# Fitting an antibody Fv to a LuxR-type helix-turn-helix domain

The surface this antibody covers consists of helices and a connecting loop, with exposed backbone and hydrophobic side chains bordered by arginines and glutamates. It belongs to an HTH luxR-type domain-containing protein from Paracoccaceae.

Target: MTALPPNAFTAHGSMGLHVMAAMAHFGTSRLSEREAEVAQLILQGHSSKVIARMLGNSPETVKVFRKRIHTKLGLATSAELFSLFLAALCAAPHGSTDDPLIHLN

Starting Fv: VH: QVQLLESGAVLARPGTSVKISCKASGFPNPDAFTHWVKQRPGQGLEWIGGNYQFLGKTMYDPKFQGRVTITADTSTSTVFMELSSLRSEDTAVYYCARSEGDFELYWGQGTLVTVSS VL: DIQMTQSPSSLSASVGDRVTITCKASQDIINALSWYQQKPEKAPKSLIYYANKLVDGVPSRFSGSGSGTDYTLTISSLQPEDFATYYCLQNLERPVTFGGGTKVEIK

Predicted complex (target, then binder):
Amino acid sequence: MTALPPNAFTAHGSMGLHVMAAMAHFGTSRLSEREAEVAQLILQGHSSKVIARMLGNSPETVKVFRKRIHTKLGLATSAELFSLFLAALCAAPHGSTDDPLIHLN
Amino acid sequence: QVQLLESGAVLARPGTSVKISCKASGFPNPDAFTHWVKQRPGQGLEWIGGNYQFLGKTMYDPKFQGRVTITADTSTSTVFMELSSLRSEDTAVYYCARSEGDFELYWGQGTLVTVSS
Amino acid sequence: DIQMTQSPSSLSASVGDRVTITCKASQDIINALSWYQQKPEKAPKSLIYYANKLVDGVPSRFSGSGSGTDYTLTISSLQPEDFATYYCLQNLERPVTFGGGTKVEIK
């Protein structure tokens, strides 16, 4: 097994950089600022309790944001949020700095 | 025993800057959101902004955007607020307040900043 | 920005009285409201969070109620140590905003 050529990542961009850019902007086209913050932290695997501490809210308020996220994005389960992110990531051009959701038309 | 300790009172001239510290000790969770709140003499409370340093998230009320900088030093558990281009209306007590658990804010003792000509 | 209108701005009451303070939000804040007590030259102290949940160690004479845009802090039987200024705060949307305060004075 050979290491990737130096130019393979340059020609297609870094997967890690692509994921970080997509995560940083995820949901900003369809959700409120607060809802997008919560959605991004859910995707990073944080619980409602931990998100509440990070954002300075009660866990009950974070659960309100979770419910709004599911409603606005048409999600039935938390697993669907991860699936939606992955689909948006695959659709987004490398190097884009927009919400990857806009590319799922 | 949880405690937020703010730096001491400051007397400043107009047009200068002040930097206030807020040191956390005794908190079981090292990563929590910190608010900064202004209270002019005899007046109510006004939110300045806040930050969560582990994610690099800092936010400001638009009224303070451009004059306030909130930073942190995780190695000393200290959050800082710097206010530049001081004016007489910046004379106030400045509180830091930190979320702990899911339902409480713990408040620092307040830092009096006096801006005098 | 969500505006918080707190009333009354001040009131006088006797020890033992039932005291009611209200906050009205300019839009639905979905119980993302807290109540604070501040005595002169002291930092605020947490009383109530999420509209109606009592902070540990706060006396049970304090209670919160309401929903949507209308919220109430009640002191069921006022004590001498309860005379202070009370503030509500919403943290559903940024910027975080406070009510104007209610000064509770002994008659």

Every structure and binding outcome here comes from computation, not measurement. Binder residues are marked VH or VL, and numbering runs sequentially along each chain rather than following an antibody scheme.

At the start, VH lies mainly against the target stretch from R53 to G56, while VL reaches target R34, E37, G56, N57 and the helix carrying E60, V64 and F65. Each candidate is made from, and compared with, the best design so far, called the template.

## The helical face and the loop beside it

The first candidate carries VL E93L in CDR-L3, and what it produces is weaker predicted binding. The glutamate only grazes target R34 and R68, and the leucine keeps just a faint contact with R34. A negative charge near these arginines may help even without a salt bridge. The template keeps its glutamate.

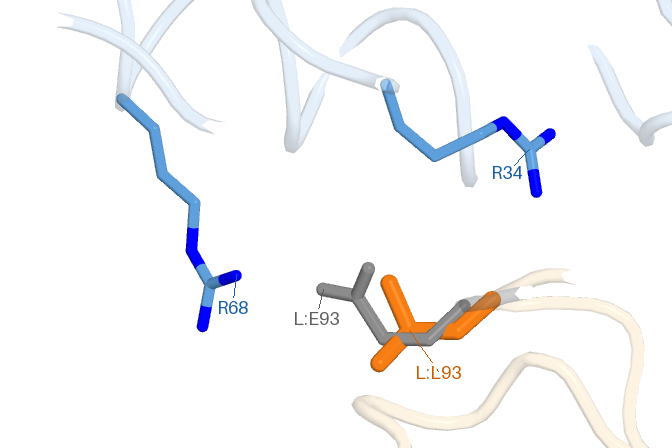
VL E93L beside target R34 and R68, with the old side chain in gray, the new one in orange and target residues in blue. Here and below, any dashes link polar atoms that lie close in one sampled model; some don't hold up in repeat predictions, and the text doesn't count them.

The VH Y52D variant is predicted to associate far less readily than the template. In CDR-H2, the tyrosine rests against target M54, whereas the aspartate version cannot be placed reliably. A short, charged side chain is probably a poor substitute for a ring on this hydrophobic surface, and the mutation is dropped.

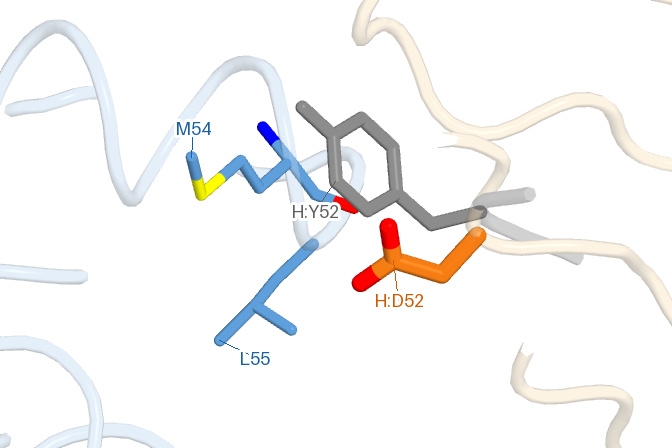
VH Y52D near target M54 and L55, with the variant laid onto the earlier design's pose.

As a variant of the template, VL Y50H is modelled as an about equally effective binder. Either ring in this CDR-L2 position lies against target E60. Elsewhere, VL K53 loses its salt bridge to E60 while VH K57 gains contact with target L55, changes that may offset each other. The tyrosine stays.

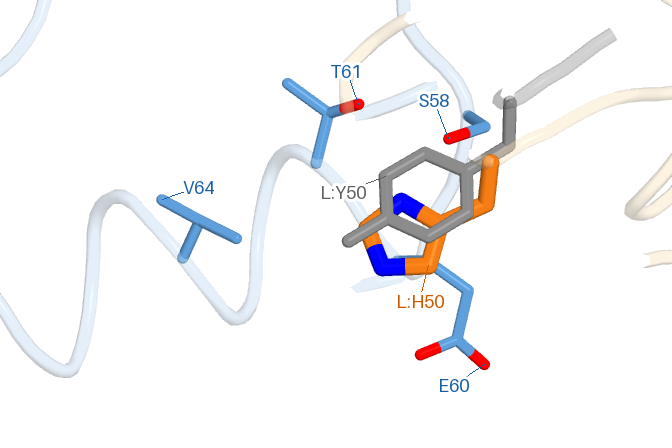
VL Y50H with target S58, E60, T61 and V64.

## CDR-L3 and the patch around target F65

Think of VL L92D as a large downgrade to predicted binding. The leucine leans on target F65 and hydrogen-bonds to target R34 through its backbone. With aspartate, no dependable bound arrangement emerges. Although arginines are nearby, the likely problem is the cost of stripping water from a charge beside a phenyl ring. The candidate is discarded.

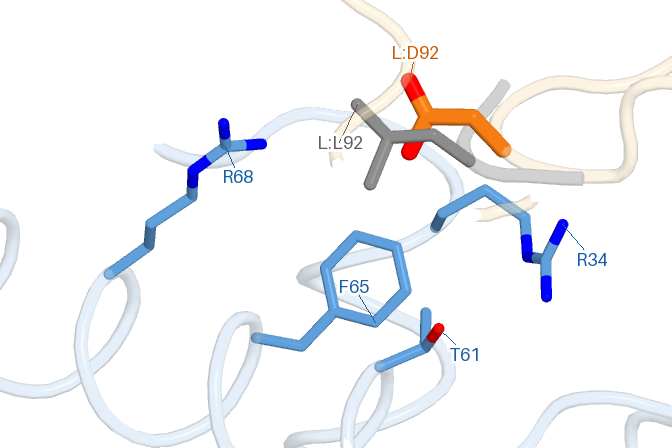
VL L92D with target R34, T61, F65 and R68.

What VL L92F produces is essentially unaltered computed binding. Phenylalanine keeps both the backbone hydrogen bond to target R34 and the contact with target F65. It suits the hydrophobic site but finds no new partner, which may be why it brings no gain. The template is unchanged.

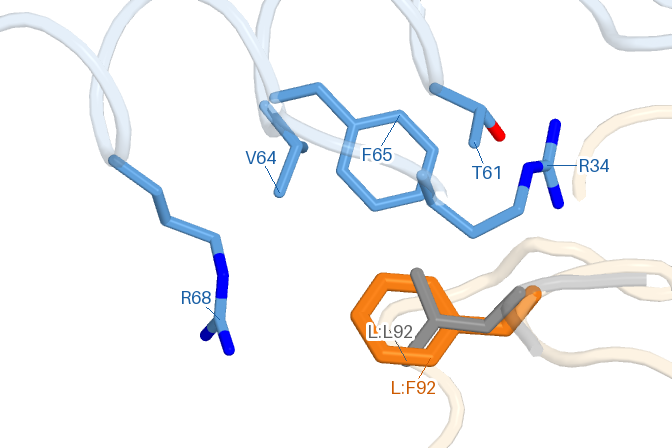
VL L92F with target R34, T61, V64, F65 and R68.

The candidate combining VL I30V and VL L92G is expected to associate less readily than the template. Valine in CDR-L1 keeps the contact with target V64 and adds F65, but glycine hardly reaches R34 or F65. VL D28 gains a salt bridge to target R68, while VH D31 and F33 lose backbone hydrogen bonds to target R53. Removing the leucine side chain is a plausible cause, though the two effects cannot be separated. Neither mutation is kept.

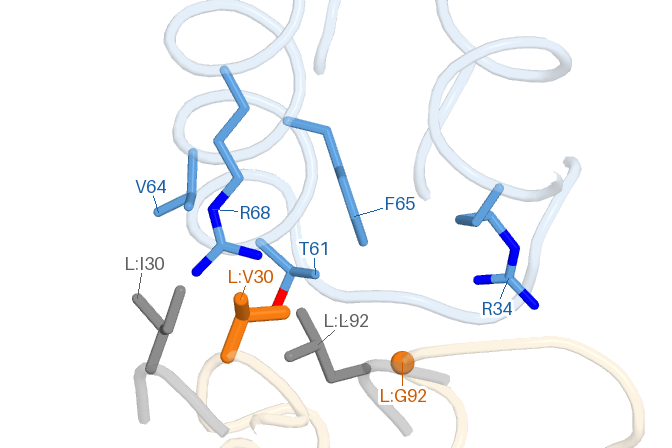
VL I30V and VL L92G with target R34, T61, V64, F65 and R68.

VL L92W is a stronger predicted binder than the template. The backbone hydrogen bond to target R34 remains, and where leucine packs only against F65, tryptophan spreads across target T61, V64, F65 and R68. Its broad indole ring appears to cover a stretch of helix that neither leucine nor phenylalanine spans. This candidate becomes the template.

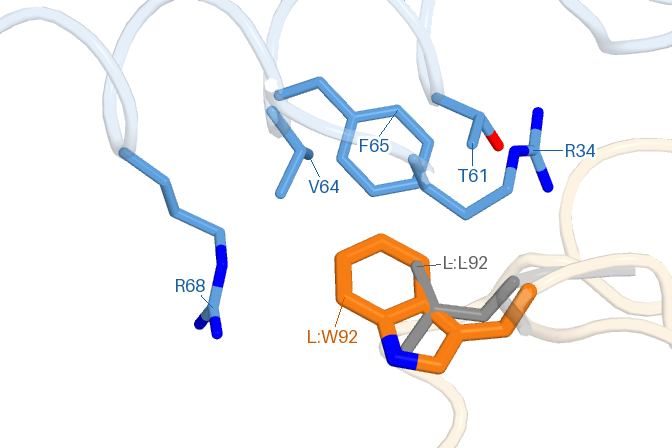
VL L92W with target R34, T61, V64, F65 and R68.

## Around the target's G56 loop

Think of VH S99N, in CDR-H3, as an upgrade to modelled binding. Serine only brushes target A52, R53 and G56. Asparagine settles against G56 and hydrogen-bonds to the backbone of G56 and N57. Glycine leaves its backbone accessible, so a slightly longer polar side chain plausibly fits more snugly here. Nearby, VH L55 gains contacts with target L41 and M54, while VH F103 leaves target S58. The mutation is carried forward.

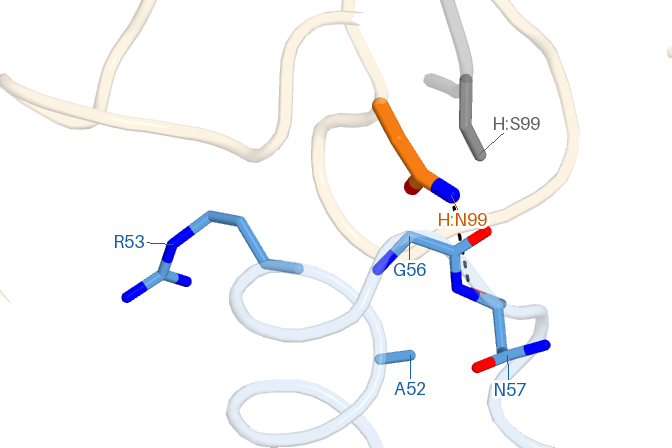
VH S99N with target A52, R53, G56 and N57.

VH G101E produces little change in predicted binding. The glycine skims the target around K49 and R53, and the glutamate finds no lasting partner. VH F103 gains contacts with target N57 and S58 as VH N99 loses its hydrogen bonds to the loop, suggesting that those bonds can be traded for other contacts. The template retains glycine.

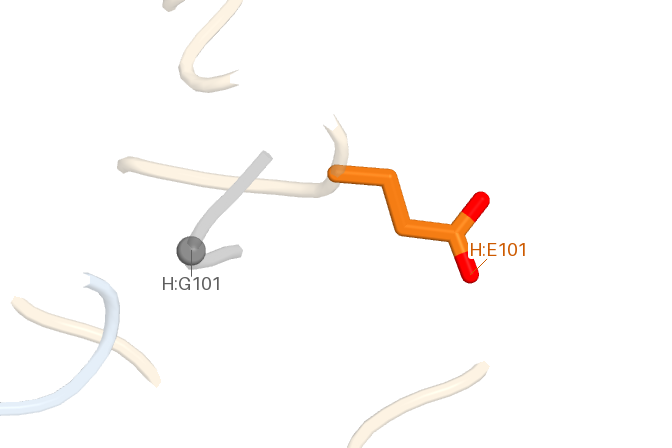
VH G101E, with the old binder laid onto the new pose and no target residue close enough to be drawn.

With VH F33L and VL I30K together, the Fv is computed to associate more readily than the template. The leucine in CDR-H1 preserves the backbone-to-backbone hydrogen bond with target R53 and the contacts with target L55 and G56, but gives up M54. VH D31 now touches M54 and forms a salt bridge with R53, while VH Y52 moves from target M54 to L55.

The lysine, like the isoleucine before it, lies against target V64, although it brings a positive charge close to target R68. The gain may come from the rearranged VH contacts, but neither mutation can be credited alone. Both enter the template.

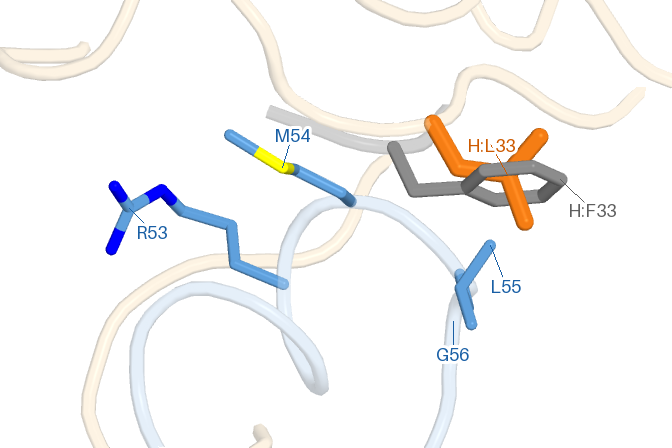
VH F33L with target R53, M54, L55 and G56.

The candidate with VH L33Y and VL W92L is a far weaker predicted binder than the template. Tyrosine keeps the contacts of VH L33 and adds target M54, while the VL leucine gives up target T61, V64 and R68. The Fv also shifts on the target, and VH D31 and Y52 lose their recently gained contacts. Losing tryptophan probably contributes, given the earlier single mutation, but the tyrosine's share is unknown. The template stands.

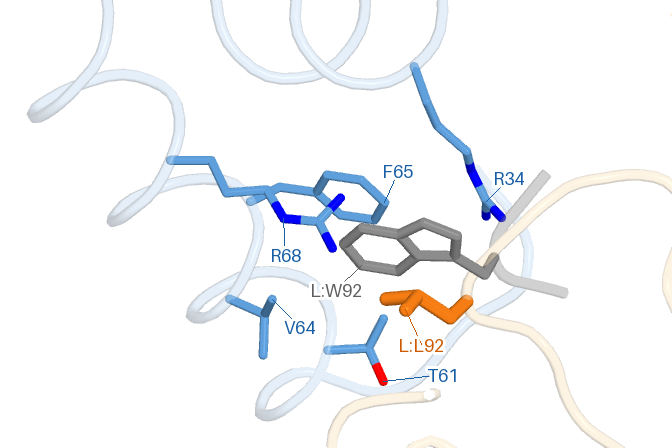
VL W92L with target R34, T61, V64, F65 and R68.

## CDR-H2 and the VL loops

Think of VH Q53A with VL V96L as neutral for predicted binding. Neither position holds a steady contact with the target, before or after. VH F54 gains contact with target R53, while VH D31 and L33 lose their polar bonds to it. The contacts do not explain why these losses cost so little. The pair is not adopted.

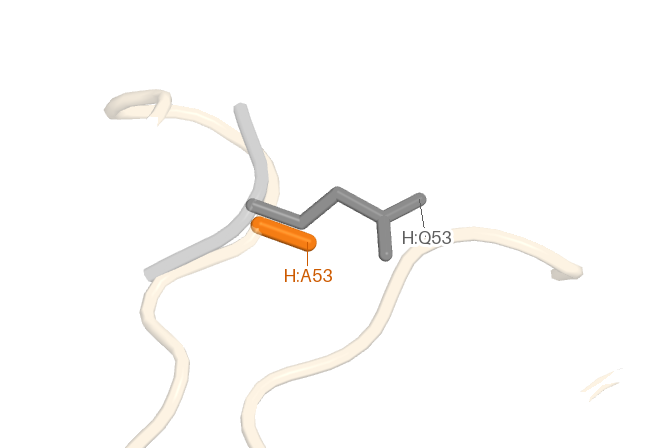
VH Q53A, with no target residue close enough to be drawn.

What VL A32S produces is about the same modelled binding. Alanine in this CDR-L1 position scarcely reaches target T61, whereas serine sits against it and forms a hydrogen bond. A hydroxyl gives up bonds to water on entering an interface, so the new bond may simply repay that cost. Alanine stays.

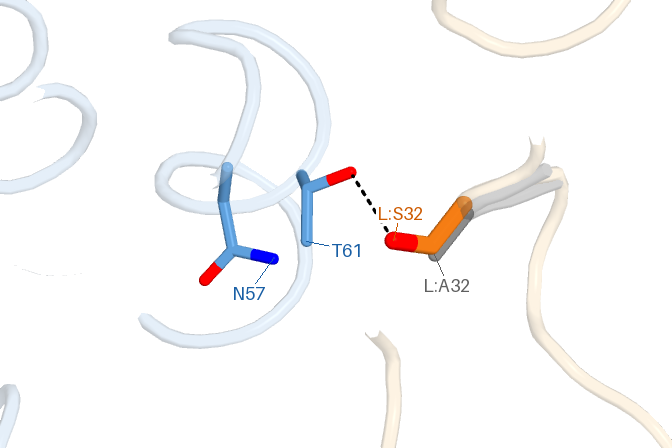
VL A32S with target N57 and T61.

The VH Y52L variant is predicted to associate far less readily than the template. Leucine still touches target L55, but the surrounding contacts reorganize. VH D31 loses its hold on target R53 and M54, and the backbone hydrogen bond of VH L33 moves from R53 to M54. Together with the aspartate result, this suggests that tyrosine's particular shape supports the neighboring contacts and that hydrophobicity alone is not enough. Tyrosine is retained.

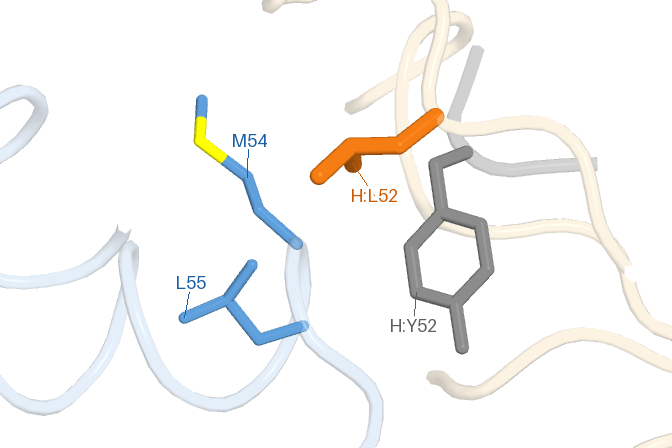
VH Y52L with target M54 and L55.

## The charges at target R53 and E60

Tried again on the current template, VH G101E is an about equally effective binder in the prediction. Here glycine has no stable target contact, and glutamate does form a salt bridge with target R53. That arginine already pairs with VH D31, so another acidic partner may add little. The mutation is again left out.

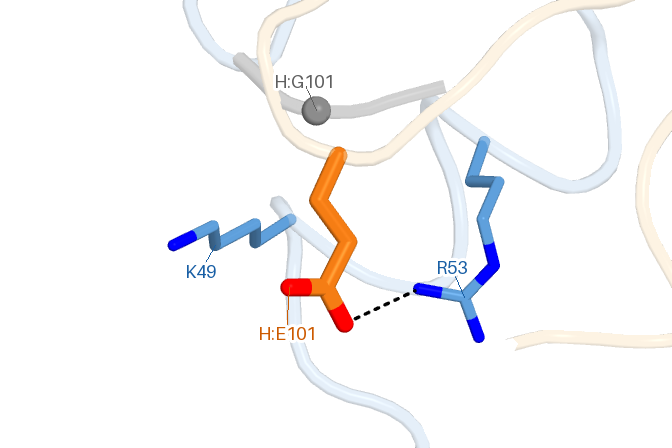
VH G101E with target K49 and R53.

Think of VL K53D as a severe downgrade to expected binding. The CDR-L2 lysine lies against target E60, and aspartate puts a negative charge beside that glutamate. Repulsion is the likely cause. Across the interface, VH D31 also loses its salt bridge to target R53, and VH L33 its contact with target G56. The lysine stays.

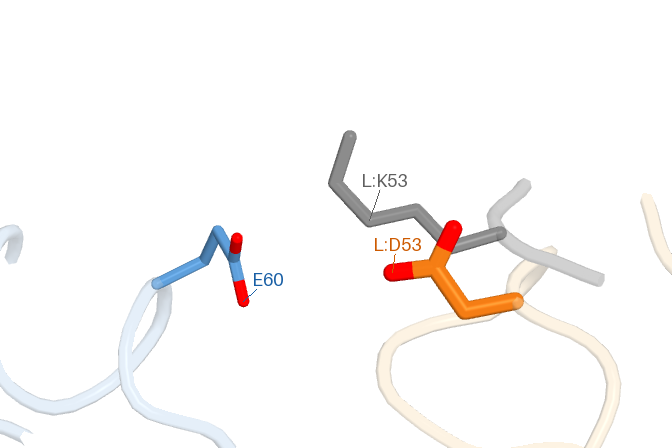
VL K53D with target E60.

## The interface as a whole

The best design overall carries VH F33L, VH S99N, VL I30K and VL L92W. It is predicted to bind far better than the starting Fv, and its interface is modelled with confidence.

Final Fv: VH: QVQLLESGAVLARPGTSVKISCKASGFPNPDALTHWVKQRPGQGLEWIGGNYQFLGKTMYDPKFQGRVTITADTSTSTVFMELSSLRSEDTAVYYCARNEGDFELYWGQGTLVTVSS VL: DIQMTQSPSSLSASVGDRVTITCKASQDIKNALSWYQQKPEKAPKSLIYYANKLVDGVPSRFSGSGSGTDYTLTISSLQPEDFATYYCLQNWERPVTFGGGTKVEIK

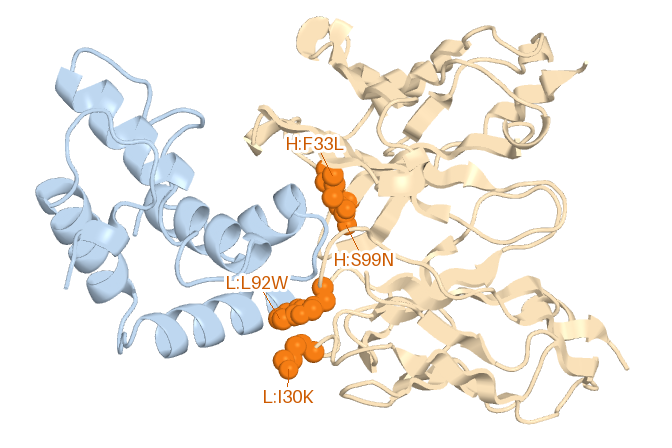
The whole final complex, with the target in pale blue, the binder in pale orange and the side chains that differ from the start as orange spheres.

On the target helix from T61 to R68, the predictions favor broad aromatic coverage, with tryptophan at VL 92 ahead of both leucine and phenylalanine. Around target G56, they favor asparagine over serine at VH 99, tyrosine at VH 52, and leucine at VH 33, where the backbone bonds to target R53. That leucine is supported only in combination with lysine at VL 30.

Among the charged positions, the favored design pairs VH D31 with target R53, VL R94 with target E33 and E37, and VL K53 with target E60, and it keeps VL E93 near the target's arginines. Extra polar bonds from VL 32 or VH 101 bring no clear predicted gain. The changes to avoid, by these predictions, are aspartate at VL 92 or VL 53, leucine at VL 93, and aspartate or leucine in place of the tyrosine at VH 52.